# Side-chain preferences of a nanobody modelled against an acylphosphatase-like protein

The target is an acylphosphatase-like domain-containing protein from Anaerolineae.

Target sequence: MSEAWTYEIEVQGRIGERWAHWFDDMLVTARGEAQSARTTLTGTVADQAALLGLLQKLYTLGLPLLLVRRK

Starting nanobody, numbered sequentially along the chain: QVQLQESGGGLVQAGGSLRLSCATSTHISSFNSVAWFRQAPGKEREFVAVLFWSGGITDYANSVKNRFTISRDNAKNTVYLQMNSLKPEDTAVYYCAAATGLVVTDDADDYDNWGQGTQVTVSS

Structure prediction before any mutation:
Amino acid sequence: MSEAWTYEIEVQGRIGERWAHWFDDMLVTARGEAQSARTTLTGTVADQAALLGLLQKLYTLGLPLLLVRRK
Amino acid sequence: QVQLQESGGGLVQAGGSLRLSCATSTHISSFNSVAWFRQAPGKEREFVAVLFWSGGITDYANSVKNRFTISRDNAKNTVYLQMNSLKPEDTAVYYCAAATGLVVTDDADDYDNWGQGTQVTVSS
Repeated sequence: MSEAWTYEIEVQGRIGERWAHWFDDMLVTARGEAQSARTTLTGTVADQAALLGLLQKLYTLGLPLLLVRRK
Repeated sequence: QVQLQESGGGLVQAGGSLRLSCATSTHISSFNSVAWFRQAPGKEREFVAVLFWSGGITDYANSVKNRFTISRDNAKNTVYLQMNSLKPEDTAVYYCAAATGLVVTDDADDYDNWGQGTQVTVSS
């Protein structure tokens, strides 16, 4: 069983408050406006399957993945 | 140049159904998302439903959940809003809007392409 780790995930774009609960265990922070907006999700992820699930959610929203970093 | 045109509005009795259409002048895949908004007299535009192109994912305002369904027909470059169990409170001008930016949003200001609207009137 994989050990939990803290991840930083960055995507291009912005995620509105209505969708924040999709990422309940993550701190979701947006910066920038319009075409230059970026969103960072930071938090503890239980294992690799949970990480892939988060990335799939972001993919279904159409936001390009820019960074995945284990902290 | 993207043009959006709504159709399918009209007068309907409470409990009835209507299907709105939003035709685009270009392929719908040119947008990140397409949404429906509505505006009743004297009120601000209100988010109704959104469809995200990449995953085909949809979401809805709480007031219309389980009654309204947003869908698409890519061959016809058309997005639909099926409205069931209509209530007088649903009376409004309904607008189709599209966002080309990378935003997951219910904020009308984030949508950069708008139709002219279609009136839906629900009588009691």

All structures and binding effects described here come from computation rather than experiment.

## 1. D59W/D110W

Two binder aspartates become tryptophans: D59 in CDR2, which hydrogen-bonds to target W19, and D110 in CDR3, which forms a salt bridge with target R14. The variant is far inferior to the starting design by the score. No reliable pose emerges, but exchanging two polar interactions for bulky rings is a plausible cause.

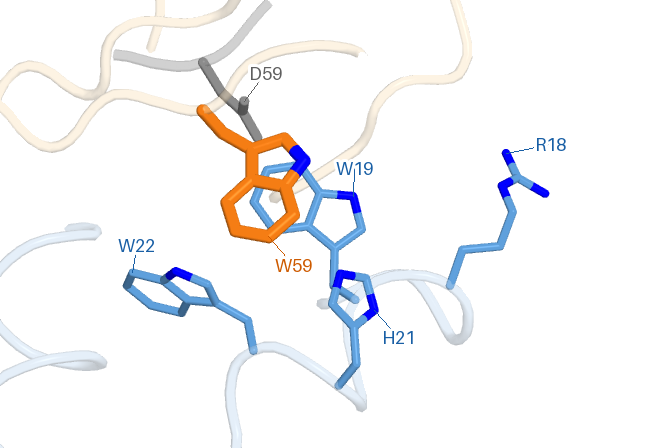
D59W near target R18, W19 and W22, with the old side chain in gray, the new one in orange and target residues in blue. Only one of the repeated predictions is pictured each time, with dashes for its possible hydrogen bonds; the discussion ignores those that don't recur across predictions.

## 2. T105W

Tryptophan replaces T105, a CDR3 residue that only grazes target W19. The substitution is predicted to be severely damaging, and the binding mode becomes uncertain. Although threonine makes little contact, its position may leave no room for an indole ring.

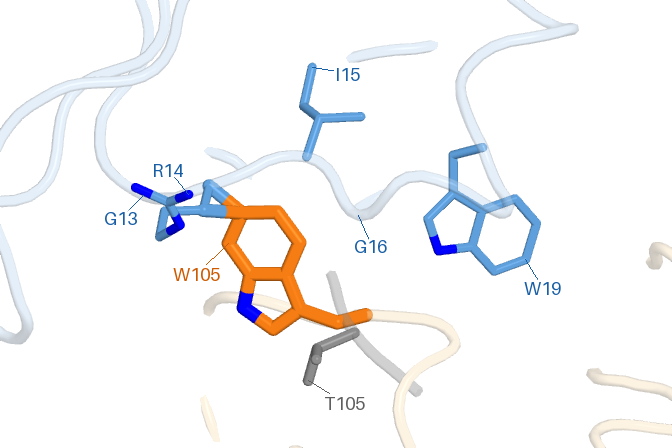
T105W beside target residues G13 to G16 and W19.

## 3. D110W

This variant changes only binder D110, the salt-bridge partner of target R14. It underperforms the starting design in silico and cannot be placed with confidence. Loss of the charge pair is one possible reason, and the added bulk is another. The penalty is smaller than for D59W/D110W, which suggests that D59W adds harm of its own.

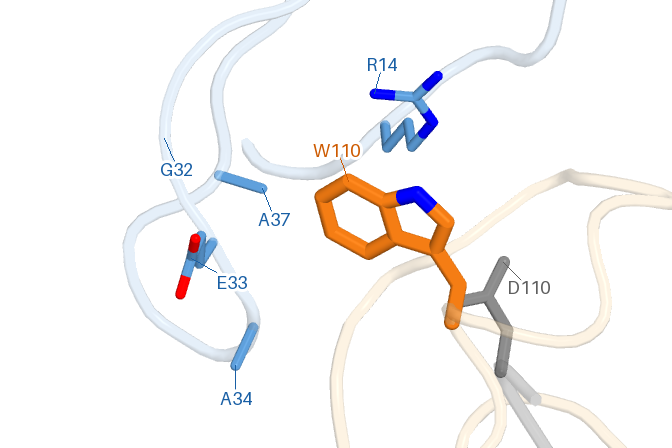
D110W with target R14, E33, A34 and A37.

## 4. D59E/G101P

Binder D59, hydrogen-bonded to target W19, grows by one methylene, while G101, which has no stable contact, becomes proline. The pair is inferior to the starting design by the score and gives no dependable pose. Glutamate may overshoot the hydrogen bond, or proline may constrain CDR3 unfavorably; the two effects cannot be separated.

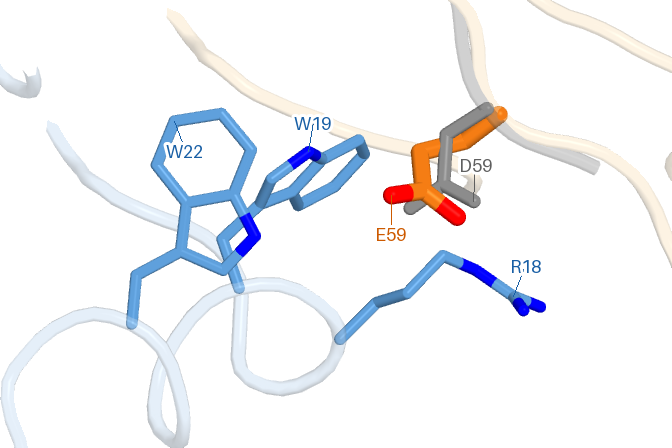
D59E alongside target R18, W19 and W22.

## 5. D106E

Glutamate replaces D106 in CDR3, which rests against target R18 and W19 and forms a salt bridge with the arginine. The change is predicted to be damaging, and the new contacts are unresolved. Since the charge is preserved, the result suggests that the reach of the carboxylate matters.

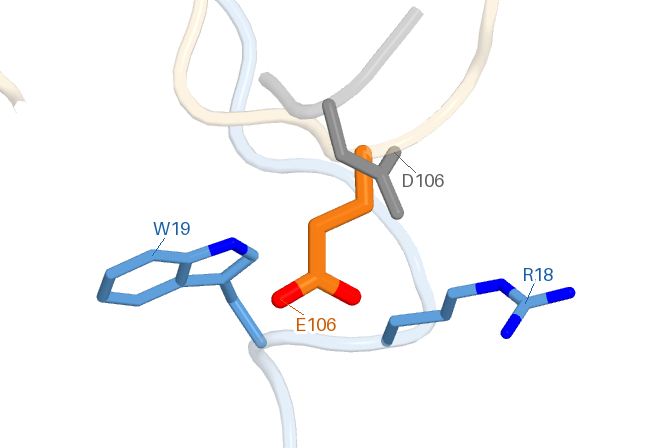
D106E next to target R18 and W19.

## 6. V103G/T105V

Binder V103, which lies against target R14, loses its side chain, and T105, in marginal contact with target W19, becomes valine. The variant heavily underperforms the starting design in silico, with no trustworthy pose. Glycine could both remove packing and loosen CDR3, although loss of the threonine hydroxyl may also contribute.

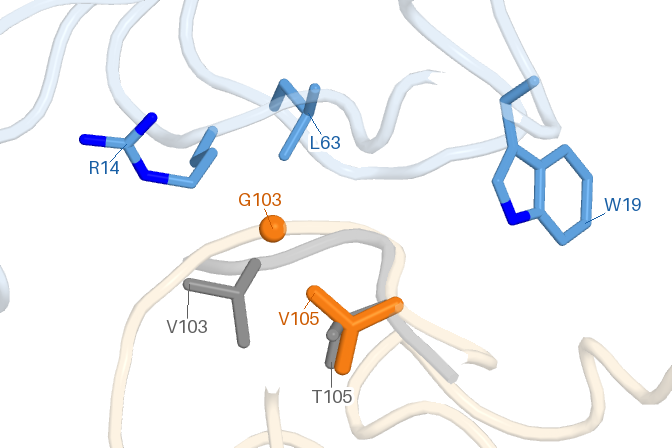
V103G/T105V with target R14, W19 and L63.

## 7. D59Y/V104M

Tyrosine replaces binder D59, the hydrogen-bond partner of target W19, and methionine replaces V104. This valine pairs its backbone with those of target R14 and G16 and sets its side chain among target W19, L61 and L63. The combination is predicted to be strongly damaging. Its geometry is uncertain, but either larger residue might crowd the surface around W19.

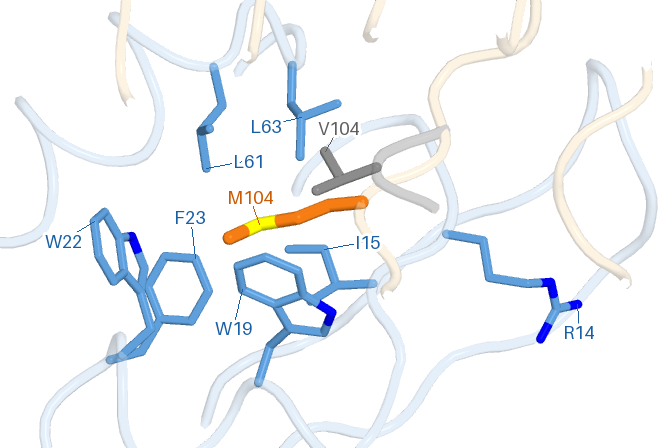
V104M amid target I15, W19, W22, F23, L61 and L63.

## 8. F52R/G101A

F52 in CDR2, which contacts target W19 and L61, becomes arginine, while binder G101, without a steady partner, becomes alanine. By the score, the result is far inferior to the starting design. No convincing complex is obtained. A charge on this hydrophobic patch is likely to be costly, though the alanine cannot be excluded as a cause.

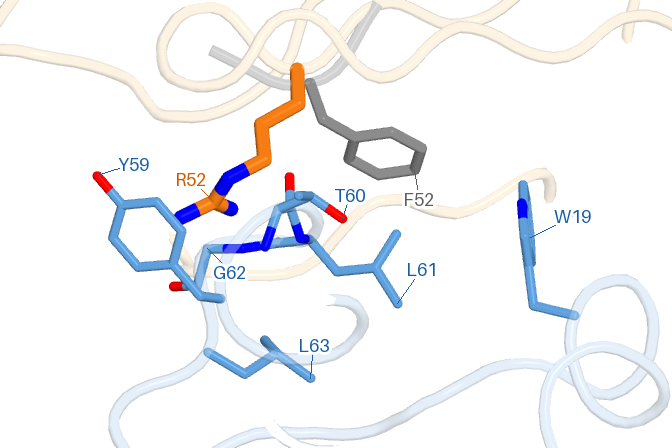
F52R, with the variant laid onto the earlier design's pose, near target W19, L61 and L63.

## 9. G55A/D106T

Alanine replaces binder G55, whose backbone hydrogen-bonds to that of target T60, and threonine replaces D106, the salt-bridge partner of target R18. The variant underperforms the starting design by a wide margin in silico, and its placement is unreliable. Threonine cannot supply the negative charge, and alanine may disfavor a CDR2 conformation open to glycine.

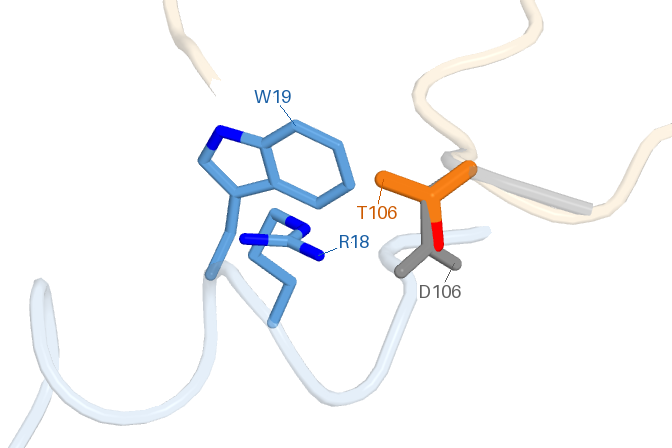
D106T, with the variant superimposed on the earlier design's pose, beside target R18 and W19.

## 10. S54A/I57S

Two CDR2 side chains shrink: S54, which hydrogen-bonds to the backbone of target Y59, and I57, which lies against target W22 and T60. The pair is predicted to be advantageous, and the variant becomes the best design so far.

A54 only brushes target Y59 and G62, whereas S57 stays against T60 and hydrogen-bonds to its backbone. A small polar residue may suit this helix end better than isoleucine does, but neither substitution is assessed alone.

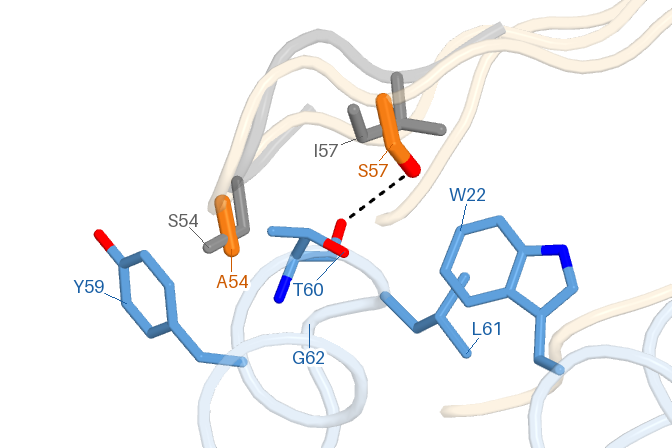
S54A/I57S with target W22, Y59, T60 and G62.

## 11. V104I

On the S54A/I57S background, isoleucine replaces binder V104, which sits among target W19, L61 and L63. The variant is inferior by the score and is set aside. I104 keeps those contacts and the backbone bonds to target R14 and G16, and also reaches target I15, but binder D110 loses its salt bridge to R14. The extra carbon may shift the loop, so that a contact gained locally is paid for elsewhere.

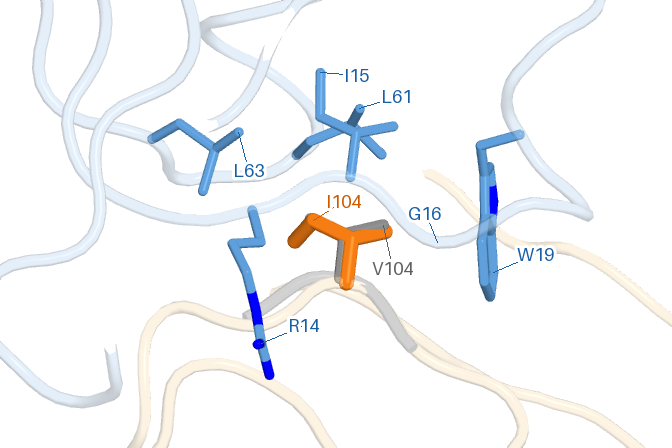
V104I among target R14, I15, G16, W19, L61 and L63.

## 12. G55V/D106N

Binder G55, now only lightly touching target Y59 and T60, becomes valine, and D106, paired with target R18, becomes asparagine. Relative to the best design so far, this is predicted to be highly damaging, and no clear pose results. Asparagine keeps the size of aspartate without its charge, which could explain the loss, as could strain from valine in CDR2.

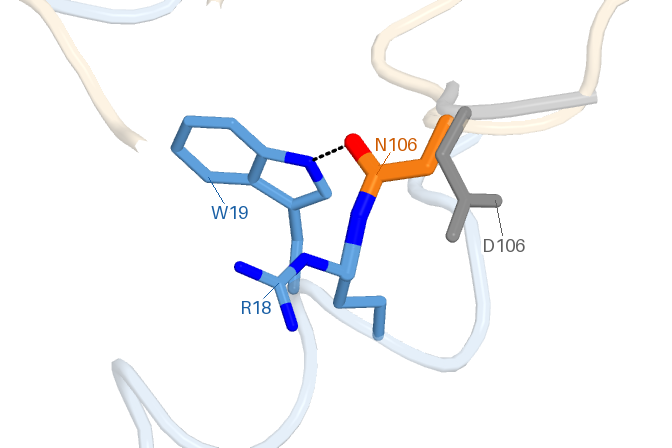
D106N near target R18 and W19.

## 13. V103Y

Tyrosine replaces binder V103, which leans on target R14. The substitution is predicted to be tolerated, about level with the best design so far, and the variant is not adopted. Y103 retains the R14 contact and adds a hydrogen bond to the backbone of target A34. The contacts do not explain why this brings no net gain.

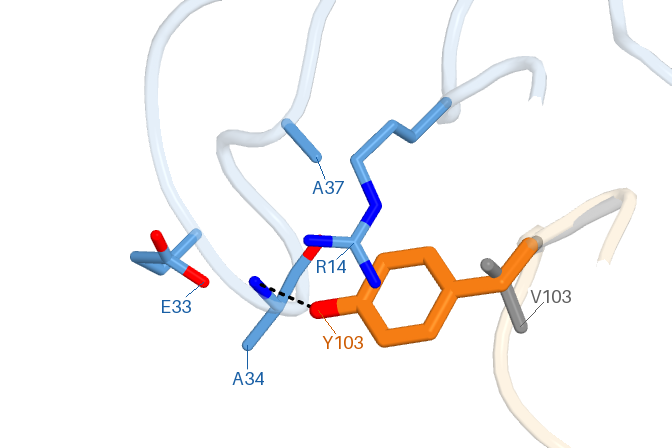
V103Y with target R14, E33, A34 and A37.

## 14. F52S/S57Q

Serine replaces binder F52, which covers target W19 and L61, and glutamine replaces S57, which bonds to the backbone of target T60. In silico the variant greatly underperforms the best design so far, leaving its contacts undetermined. As with F52R/G101A, removal of the aromatic ring is a likely cost, and glutamine may also be too long for position 57.

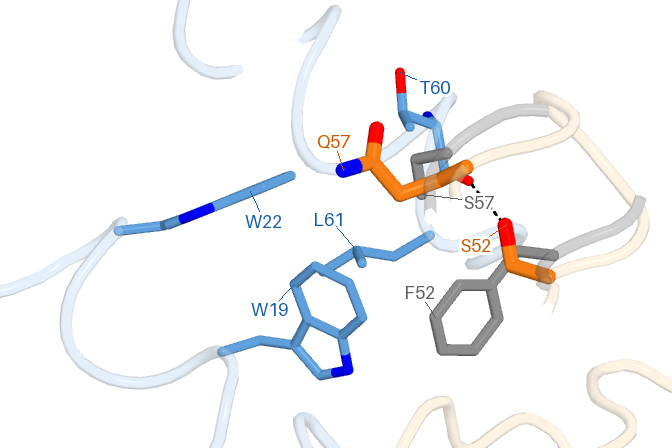
F52S/S57Q beside target W19, W22, T60 and L61.

## 15. S57L/V103D

Binder S57, hydrogen-bonded to target T60, becomes leucine, while V103, in contact with target R14, becomes aspartate. The pair is far inferior to the best design so far by the score and lacks a credible pose. Leucine restores bulk at position 57, and aspartate may pack poorly along the arginine. Placing an acid near a basic residue does not guarantee a useful salt bridge.

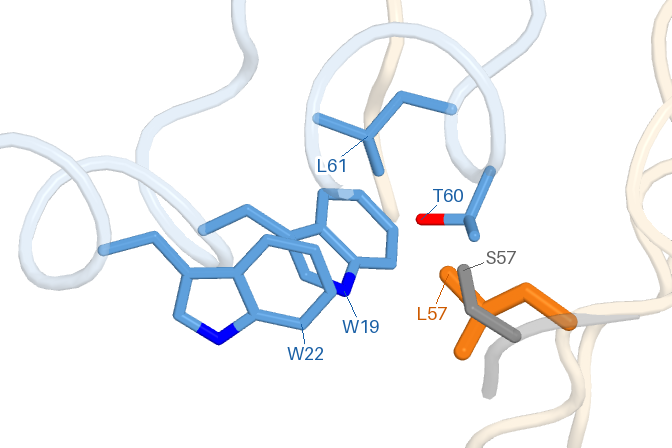
S57L with target W19, W22, T60 and L61.

## 16. L102F/V103Y

Two CDR3 residues become aromatic. L102 contacts target Q12 and P64 and shares a backbone hydrogen bond with target R14, against which V103 rests. The variant outperforms the best design so far in silico, and both substitutions are carried forward.

F102 keeps the interactions of leucine, while Y103 again lies on R14 and bonds to the backbone of target A34. Because V103Y alone is neutral, the gain probably comes from phenylalanine covering Q12 and P64 more fully, either independently or together with the tyrosine.

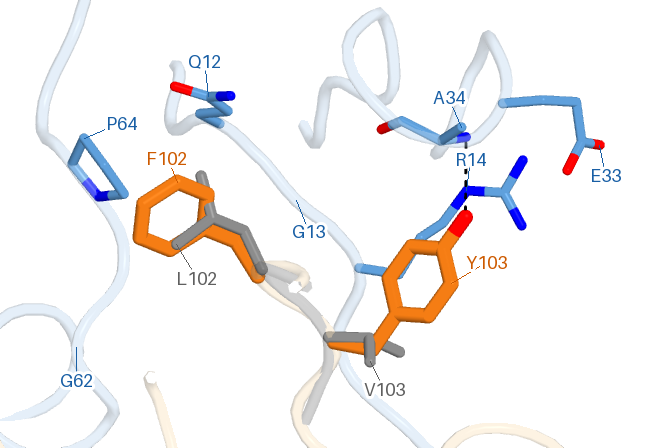
L102F/V103Y with target Q12, R14, A34 and P64.

## 17. D106H

Histidine replaces binder D106, which still touches target R18 and forms a salt bridge with it. This single change is predicted to be severely damaging, and the complex is poorly defined. A larger, mostly neutral ring presumably cannot replace the carboxylate. Consistent with this, every variant that removes the charge suffers a large penalty, whereas that of D106E is milder.

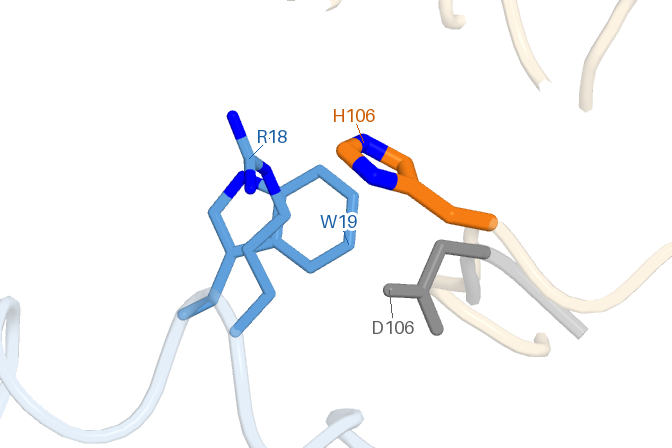
D106H alongside target R18 and W19.

## 18. G101L

Leucine replaces G101, a CDR3 residue with no persistent target contact. The variant is superior by the score and becomes the best design so far. L101 meets target A34 and Q35, and binder Y103 gains contact with target A37. The leucine appears to extend the interface onto this loop. The earlier proline and alanine variants carry other substitutions, so they do not imply a need for glycine here.

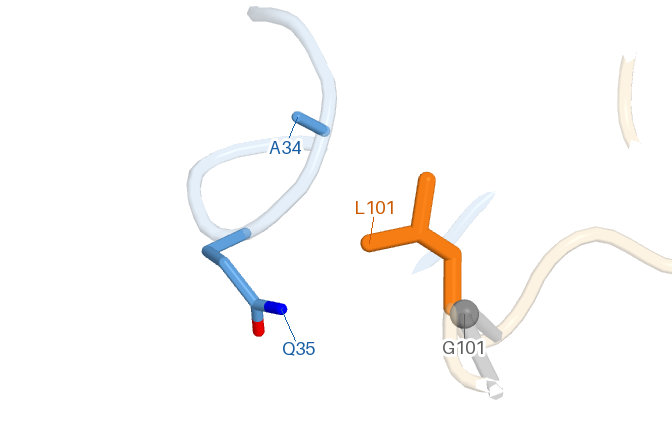
G101L next to target A34 and Q35.

## 19. V104F

Phenylalanine replaces binder V104, which is backbone-bonded to target R14 and G16 and nestled against target W19, L61 and L63. The variant drastically underperforms the best design so far in silico and yields no reliable pose. Together with the isoleucine and methionine variants, this suggests a pocket with little room beyond valine.

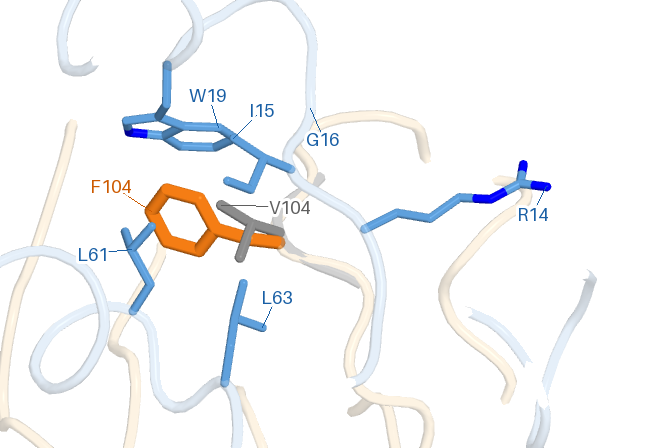
V104F among target R14, I15, G16, W19, L61 and L63.

## The resulting design and the target's preferences

The best design overall carries S54A/I57S/G101L/L102F/V103Y. It is far superior to the starting nanobody by the score, and its interface is predicted with confidence.

Final sequence: QVQLQESGGGLVQAGGSLRLSCATSTHISSFNSVAWFRQAPGKEREFVAVLFWAGGSTDYANSVKNRFTISRDNAKNTVYLQMNSLKPEDTAVYYCAAATLFYVTDDADDYDNWGQGTQVTVSS

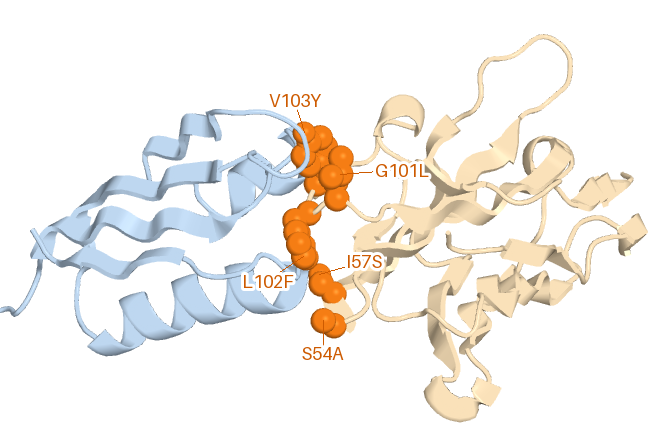
The whole final complex, with the target in pale blue, the binder in pale orange and side chains that differ from the start as orange spheres.

The predictions favor a CDR3 that pairs its backbone with target R14 and G16 through positions 102 and 104. Valine is preferred at 104, facing target W19, L61 and L63, and aspartate at 106, facing target R18. Larger side chains are accepted just before the valine: leucine at 101 against target A34 and Q35, phenylalanine at 102 against target Q12 and P64, and tyrosine at 103, neutral alone, between target R14 and A34.

In CDR2, the favored arrangement keeps hydrophobic V50 and aromatic F52 on target W19, with D59 hydrogen-bonded to it, and has small residues at 54, 55 and 57. This evidence is less direct, since V50 is never varied and the others change only in pairs. Framework residues F47 and Y60, also unvaried, contact target R18.

The predictions argue against enlarging binder V104, lengthening or neutralizing D106, and placing tryptophan at 59, 105 or 110. More tentatively, they disfavor removing the ring of F52 or putting glycine or aspartate at 103. They favor preserving the close fit around target R18 and W19 while adding hydrophobic contact at its edge.